# Fitting an antibody to a HicB-like antitoxin

How does a binder cover a greasy patch that is surrounded by charge? The target here, a HicB-like antitoxin domain-containing protein from an unclassified Desulfobacteraceae bacterium, offers a largely helical site where valines and aromatic rings lie among carboxylates. Burying nonpolar surface is favorable, but stripping water from the neighboring acids is costly unless they find new partners.

Target sequence: MLQNYPVNIIPDENSTVIACFPDVPEAMTVGTDEANALEWAQDALVVALSSYMDDRRDIPEPSFPEPGQKTVPLPSSFAVKLKIYQTKHHQIIKEAA

The starting binder is an antibody Fv: VH: EVQLQESGPSLVKPSQTLSLTCSVTGDSNEFTSYSWIRKFPGNKLEYMGYIYYSGNTNYHPSLKSRISITRDTSKNQYYLQLNSVTTEDTATYYCARYIYDYWGQGTSVTVSS VL: DIVLTQSPATLSVTPGDSVSLSCRASQSVFNRLHWYQQKSHESPRLLIKYATTLMSGIPSRFSGSGSGTDFTLSINSVETEDFGMYFCQQSFASPYTFGGGTKLEIK

Co-folded model of the target and the binder:
């Protein structure tokens, strides 16, 4: 289900906080603290995943969250679009094989 | 095909406001972001700010007090407003889509009395 | 701000030579480092995103490597169309920053 992606909140050596998505390496943001980093996390995630569609790539599926991980939901309209894309993408790959 | 085109004045007087428009055609990706970038004489590129699909903006800290990036999604246009310009704002201004895979052709702006 | 230092400032080569352009970041930017080509009177063109991903339509003689602070753009067998400016850019932390550029010119 392409809906909720686990996010890691990591202190950086520069007194900042990184929000990064283990399943979507391109989706990363830096903030002054956890709340600040999370403010931008959904936007960063959505734009990164949208770029996967532009590049005709397979969409990384969200891992099951581990204890201590937070999750970031996709906006509903984007999640639907992403799922439609992924379904069609798998069919195109299968037919080309 | 995604195309970006900057438009606006080529000459602005000091202390005035620079207003530029980025018109986007051919882009079916509603979930992206657009940036304004400028190139100074001497080939130095400077990120100015971006606007996400959500309307959230991020600005270069040195410009934060005088920059505004806005949009009209019905026209697929993105706007740069830079207040209180000086001759140091003389540059070629570009708009670009997320991780800058598409750029406009650029518009040259001179700030002079 | 994260400073990107590109070296050399100018690289003079003969077509057919293979070259490497360096970009060094003042702190880790992970893989959020991108490479652009800009020829005279043209807009920048994205060659490589996320350190290693070659953009569609870019010749395979271009490749990128590195992570963290040290990044390299390689051009295998330079062609006459490759001469121009090359910039690296980080998208890890705001403000996003560009390197000062490397000019690739004919010897």
């Amino acid at each position: 289900m392409l809906q909720n992606y686990p996010v890691n909140i990591i202190p950086d050596e520069n007194s900042t906080v990184i929000a990064c998505f283990p399943d979507v390496p391109e989706a990363m943001t830096v903030g002054t603290d956890e709340a600040n980093a999370l403010e931008w996390a959904q936007d960063a995630l959505v734009v990164a995943l949208s770029s996967y569609m532009d590049d005709r790539r397979d969409i990384p599926e969200p891992s099951f969250p581990e204890p201590g991980q937070k999750t970031v939901p996709l906006p509903s309209s984007f999640a639907v679009k992403l799922k439609i894309y992924q379904t069609k993408h798998h069919q195109i790959i299968k037919e080309a094989a | 095909e995604v195309q970006l085109q900057e438009s606006g004045p080529s000459l602005v007087k000091p202390s005035q406001t620079l207003s530029l428009t980025c018109s986007v055609t051919g882009d079916s990706n509603e979930f992206t972001s657009y940036s304004w970038i400028r190139k100074f004489p001497g080939n130095k590129l400077e990120y100015m700010g971006y606007i996400y699909y959500s309307g959230n903006t991020n600005y270069h800290p040195s410009l934060k007090s005088r920059i505004s990036i806005t949009r009209d999604t019905s026209k697929n246009q993105y706007y740069l407003q830079l207040n209180s310009v000086t001759t140091e704002d003389t540059a070629t201004y570009y708009c670009a889509r997320y991780i800058y895979d598409y750029w406009g052709q650029g518009t040259s702006v001179t700030v002079s009395s | 701000d994260i400073v990107l230092t590109q070296s050399p400032a100018t690289l003079s080569v003969t077509p057919g030579d293979s070259v490497s352009l360096s970009c060094r970041a003042s702190q880790s930017v992970f893989n959020r480092l991108h490479w652009y080509q800009q020829k005279s009177h043209e807009s920048p063109r994205l060659l490589i995103k996320y350190a290693t991903t070659l953009m569609s339509g870019i010749p395979s003689r271009f490749s990128g490597s590195g992570s963290g602070t040290d990044f390299t753009l390689s051009i295998n067998s330079v062609e006459t169309e490759d001469f121009g400016m090359y910039f690296c850019q980080q998208s890890f932390a705001s403000p996003y920053t560009f390197g000062g550029g490397t000019k690739l010119e004919i010897k």

Numbering runs sequentially along each chain. Binder residues are labeled heavy or light, and the rest belong to the target. Every structure and outcome is a computational prediction, unconfirmed by experiment. Each variant is built on, and compared with, the best design so far, called the incumbent.

## 1. Heavy F31Y + N56R

Heavy F31 in CDR-H1 rests against V46, F78 and K81, its backbone hydrogen-bonded to S50. Heavy N56 in CDR-H2 touches W40 and hydrogen-bonds to D43. After these substitutions, the binder is predicted to hold the target more tightly than the starting design does.

Heavy Y31 keeps the old contacts and adds a hydrogen bond to S77. Heavy R56 lies along W40 and forms salt bridges with E39 and D43, plausibly suiting a ring flanked by acids. Either substitution could explain the gain, and both carry forward.

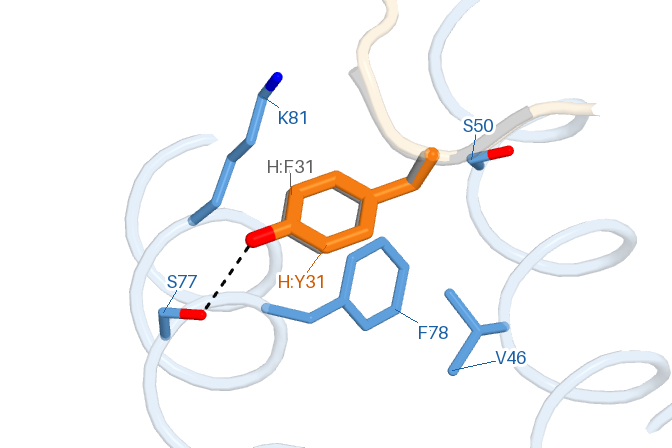
Heavy F31Y beside V46, S50, S77, F78 and K81, with the old side chain gray, the new one orange and target residues blue. The close-ups each come from a single predicted structure, whose polar contacts are dashed; only those that persist from model to model count as bonds in the text.

## 2. Heavy T32R + light M55V

Heavy T32 only grazes V47, and light M55 in CDR-L2 has no lasting target contact. The modelled complex shows improved binding.

Heavy R32 forms a salt bridge with D54, which loses its hydrogen bond to heavy N29. At V47, heavy S33 gains contact while heavy Y98 loses it. Light V55 stays clear of the target, so the charge pair is the likelier cause. This variant becomes the incumbent.

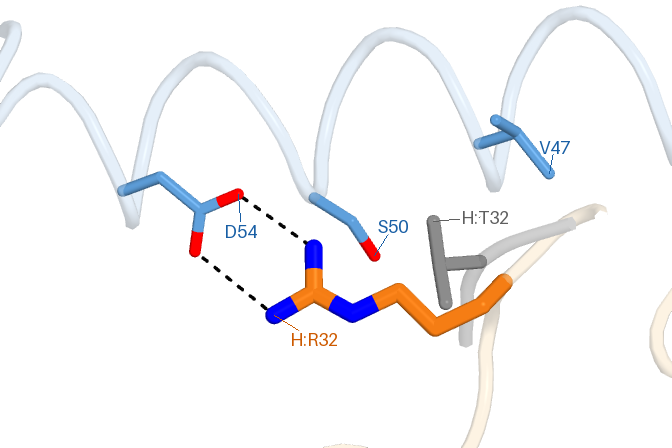
Heavy T32R beside V47, S50 and D54.

## 3. Heavy Y31F + light A93K

Heavy Y31 supplies the hydrogen bond to S77, while light A93 in CDR-L3 makes no steady contact. The pair is expected to leave binding about as it is.

Heavy F31 still packs but cannot make that bond. Light K93 pairs with D12 and touches V30. A loss and a gain may cancel, or both may be minor. The incumbent stays.

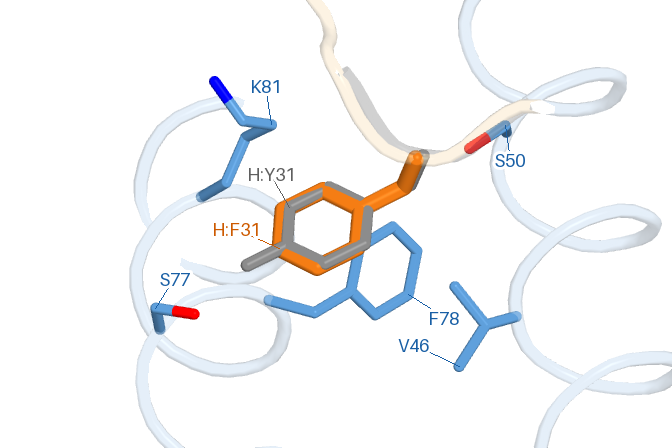
Heavy Y31F beside V46, S50, S77, F78 and K81.

## 4. Heavy Y31F + D101K

Heavy Y31 again gives up the hydroxyl that reaches S77, and heavy D101 in CDR-H3 sits near the like-charged D54. This variant shows essentially unchanged predicted binding.

Heavy F31 preserves the packing, and heavy K101 removes the apparent repulsion without finding a partner. With variant 3, this suggests that the hydroxyl is dispensable, though compensation remains possible. Neither substitution is kept.

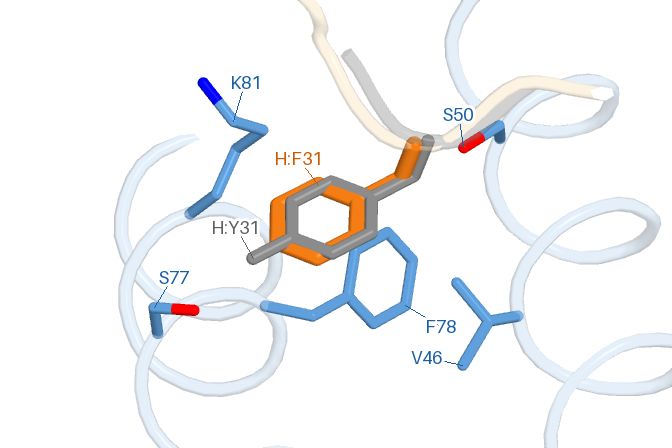
Heavy Y31F near V46, S50, S77, F78 and K81.

## 5. Heavy S33A + light A93K

Heavy S33 packs against V47, and light A93 has no regular partner. With these substitutions, the binder is predicted to grip more tightly than the incumbent.

Heavy A33 only brushes V47, while light K93 again bridges to D12. That bridge may help, as may removing a polar hydroxyl beside a valine. Since light A93K brought no net gain in variant 3, it cannot take sole credit. Both substitutions join the incumbent.

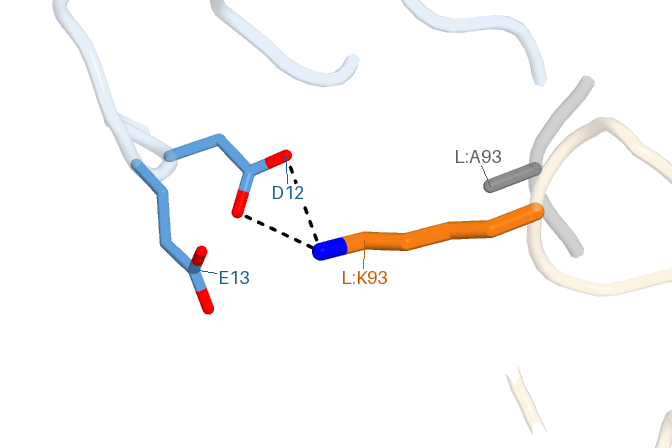
Light A93K beside D12 and E13.

## 6. Heavy R32P + A33P

Heavy R32 pairs with D54, and heavy A33 lightly touches V47. The computed complex shows severely impaired binding.

Heavy P33 packs against V47, but heavy P32 merely skims S50, and heavy Y31 loses its hydrogen bonds to S50 and S77. Consecutive prolines probably distort the loop, on top of removing the salt bridge. The incumbent stands.

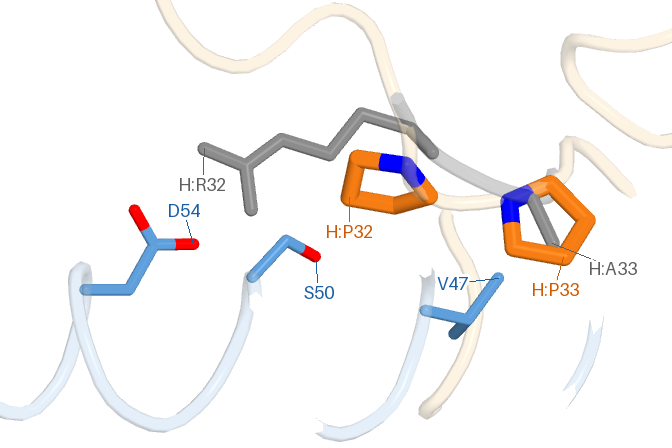
Heavy R32P + A33P beside V47, S50 and D54.

## 7. Heavy R56Y + R97K

Heavy R56 covers E39 and W40 and bridges to D43, while heavy R97 in CDR-H3 bridges to D54. These substitutions are expected to weaken binding sharply, and are dropped.

No reliable bound arrangement emerges, so contacts cannot explain the result. In general, tyrosine cannot replace a positive charge, and lysine lacks arginine's reach and broad hydrogen-bonding head.

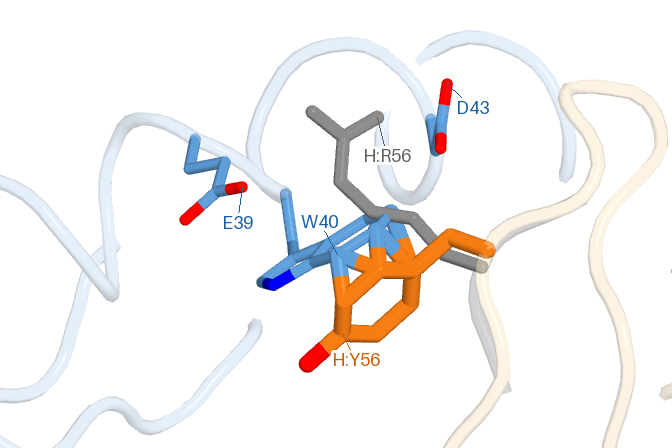
Heavy R56Y with E39, W40 and D43.

## 8. Heavy R32N + light Y50Q

Heavy R32 bridges to D54, and light Y50 in CDR-L2 leans on E26. The variant shows greatly reduced predicted binding and is set aside.

Light Q50 still touches E26, but the short, neutral heavy N32 only grazes V47, S50 and D54. The missing salt bridge is the likelier culprit, although losing the tyrosine ring may contribute.

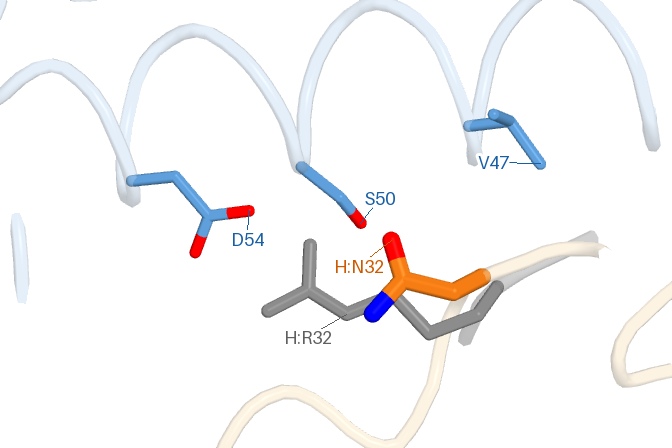
Heavy R32N beside V47, S50 and D54.

## 9. Heavy Y31K + D101T

Heavy Y31 nestles against V46, F78 and K81, and heavy D101 lies near D54. Afterward, the modelled binder holds on far more loosely than the incumbent, which remains.

Heavy K31 still touches V46 and F78 but loses S77 and K81, while heavy T101 has no steady contact. Removing that aspartate was tolerated in variant 4, so suspicion falls on the lysine, which puts positive charge in a nonpolar patch near K81.

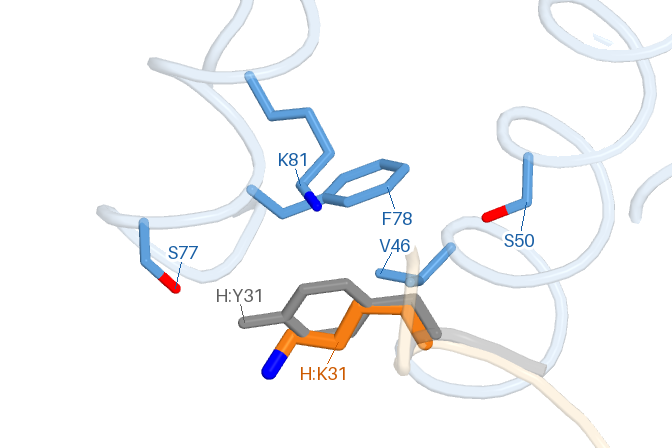
Heavy Y31K beside V46, S50, S77, F78 and K81.

## 10. Heavy N29Y + Y53L

Heavy N29 in CDR-H1 hydrogen-bonds to S50. Heavy Y53 in CDR-H2 packs against D43, V46 and V47 and hydrogen-bonds to D43. The complex shows much poorer predicted binding, so neither substitution survives.

Heavy Y29 trades its hydrogen bond for contact with M53, and heavy L53 disengages. Hydrophobicity alone seems insufficient at heavy position 53, where tyrosine serves both valines and acid.

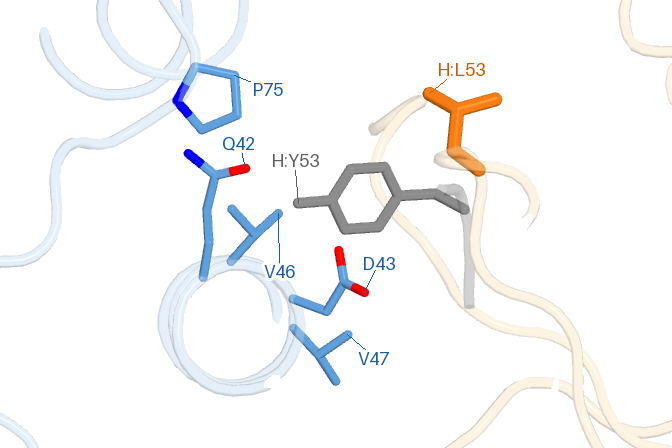
Heavy Y53L beside Q42, D43, V46, V47 and P75.

## 11. Heavy Y31N + R56N

Heavy Y31 spans V46, S77, F78 and K81, and heavy R56 lies across W40, bridging to D43. The pair is expected to weaken binding and is not kept.

Heavy N31 retains V46 and F78 but loses S77 and K81. Heavy N56 touches W40 and offers D43 only a neutral hydrogen bond. Reduced coverage and lost charge could both matter.

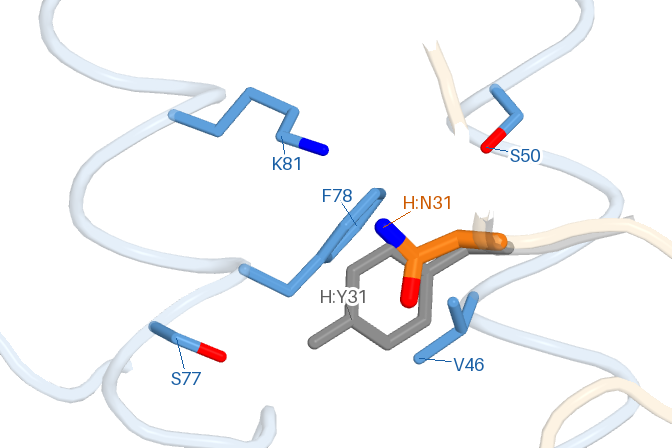
Heavy Y31N beside V46, S50, S77, F78 and K81.

## 12. Heavy Y50T + Y52N

In CDR-H2, heavy Y50 touches W40, and heavy Y52 packs against W40, D43, A44 and V47. The variant shows about the same predicted binding, leaving the incumbent in place.

Heavy T50 loses contact and heavy N52 keeps only D43. Light F30 gains I18 and light F92 gains V30, which might compensate, but the contacts do not clearly explain this tolerance. A well-packed residue need not be essential.

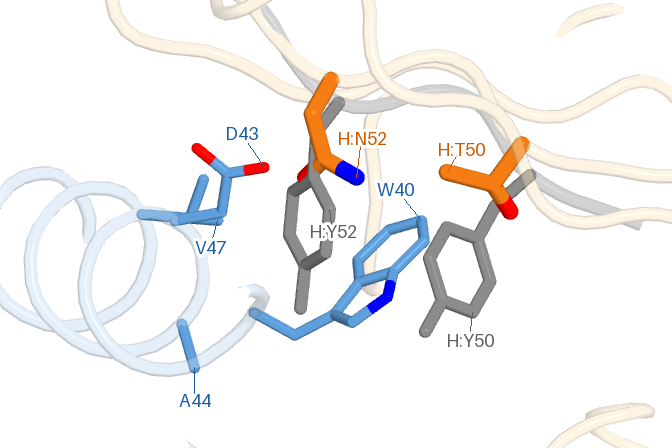
Heavy Y50T + Y52N beside W40, D43, A44 and V47.

## 13. Heavy Y53R + R97Y

Heavy Y53 engages D43, V46 and V47, while heavy R97 pairs with D54. With both replaced, the binder is predicted to hold far more loosely than the incumbent, which stays.

Neither new residue makes steady contact, and heavy Y31 loses its backbone bond to S50. Evidently a nearby acid does not guarantee arginine a salt bridge. Either substitution could account for the decline.

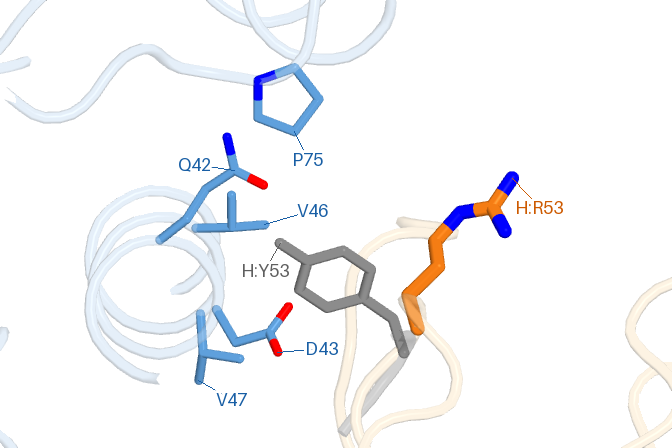
Heavy Y53R beside Q42, D43, V46, V47 and P75.

## 14. Heavy R32N + R97D

Heavy R32 and heavy R97 both bridge to D54. The modelled complex shows badly impaired binding, and the variant is discarded.

Heavy N32 only brushes V47, and heavy D97 has no lasting contact. D54 loses its positive partners, and the added carboxylate probably repels it.

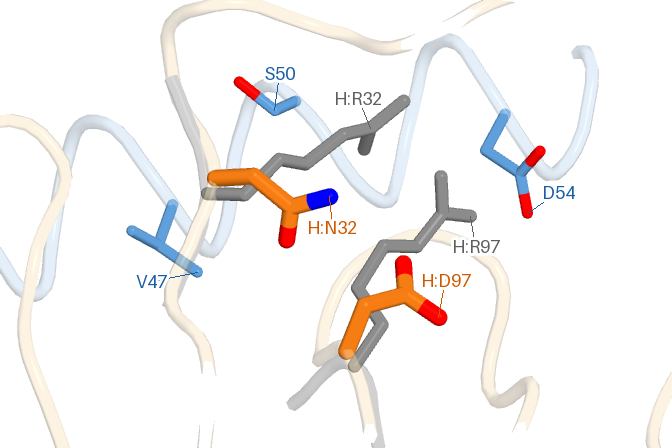
Heavy R32N + R97D beside V47, S50 and D54.

## 15. Heavy Y31N + A33G

Heavy Y31 covers V46, F78 and K81 and bonds to S77, while heavy A33 skims V47. These substitutions are expected to weaken binding, so the incumbent holds.

Heavy N31 hydrogen-bonds to K81 but loses S77, and heavy G33 still grazes V47. As in variant 11, an amide seems a poor replacement for the ring, though glycine may also loosen the loop.

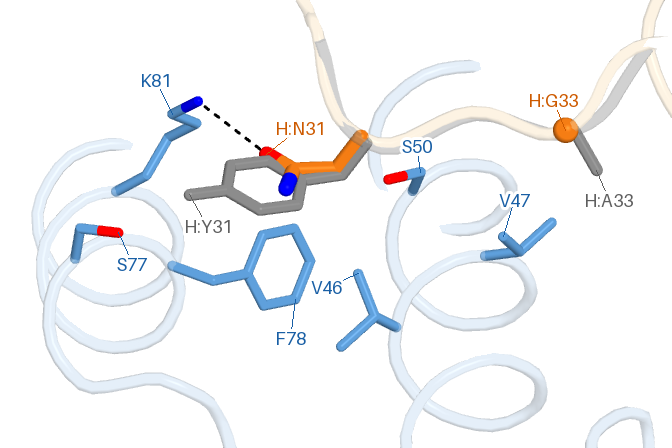
Heavy Y31N + A33G beside V46, V47, S50, S77, F78 and K81.

## 16. Heavy Y52F + Y53R

Heavy Y52 lies against W40, D43, A44 and V47, and heavy Y53 engages D43, V46 and V47. The variant shows greatly reduced predicted binding and is rejected.

Heavy F52 keeps most of its packing, but heavy R53 again disengages. Heavy S54 loses its bond to D43, and heavy Y31 its bond to S50. Because variant 12 tolerated a harsher change at heavy position 52, losing heavy Y53 is the probable cause.

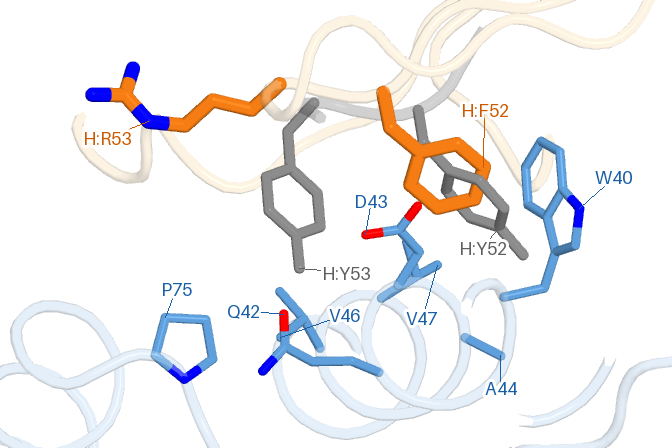
Heavy Y52F + Y53R beside W40, Q42, D43, A44, V46, V47 and P75.

## What the target wants

The best design is variant 5, carrying heavy F31Y + T32R + S33A + N56R and light M55V + A93K. It has a confidently modelled interface and is predicted to bind far better than the start.

Final sequence: VH: EVQLQESGPSLVKPSQTLSLTCSVTGDSNEYRAYSWIRKFPGNKLEYMGYIYYSGRTNYHPSLKSRISITRDTSKNQYYLQLNSVTTEDTATYYCARYIYDYWGQGTSVTVSS VL: DIVLTQSPATLSVTPGDSVSLSCRASQSVFNRLHWYQQKSHESPRLLIKYATTLVSGIPSRFSGSGSGTDFTLSINSVETEDFGMYFCQQSFKSPYTFGGGTKLEIK

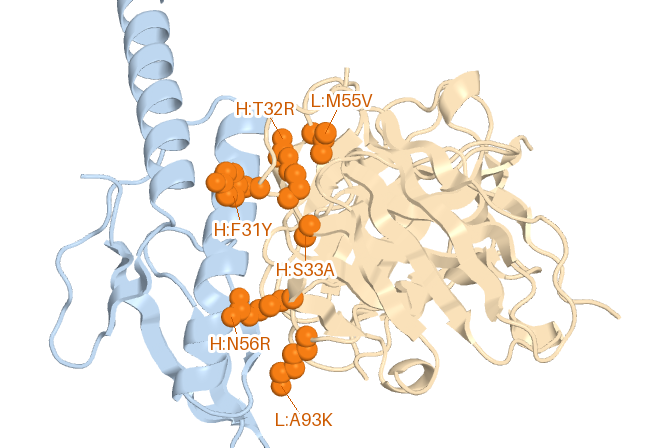
The final complex, with the target pale blue, the binder pale orange and side chains that differ from the start as orange spheres.

Because substitutions came in pairs, individual roles remain inferences. The predictions favor an aromatic ring at heavy position 31, against V46, F78 and K81, and tyrosine at heavy position 53, covering V46 and V47 while bonding to D43. Around these rings they favor well-placed positive charge: arginines at heavy positions 32 and 97 for D54, arginine at heavy position 56 for D43 and W40, and, less certainly, lysine at light position 93 for D12. Heavy positions 50, 52 and 101 appear more forgiving.

The predictions argue against lysine or asparagine at heavy position 31, leucine or arginine at heavy position 53, consecutive prolines in CDR-H1, and taking the arginines away from D54.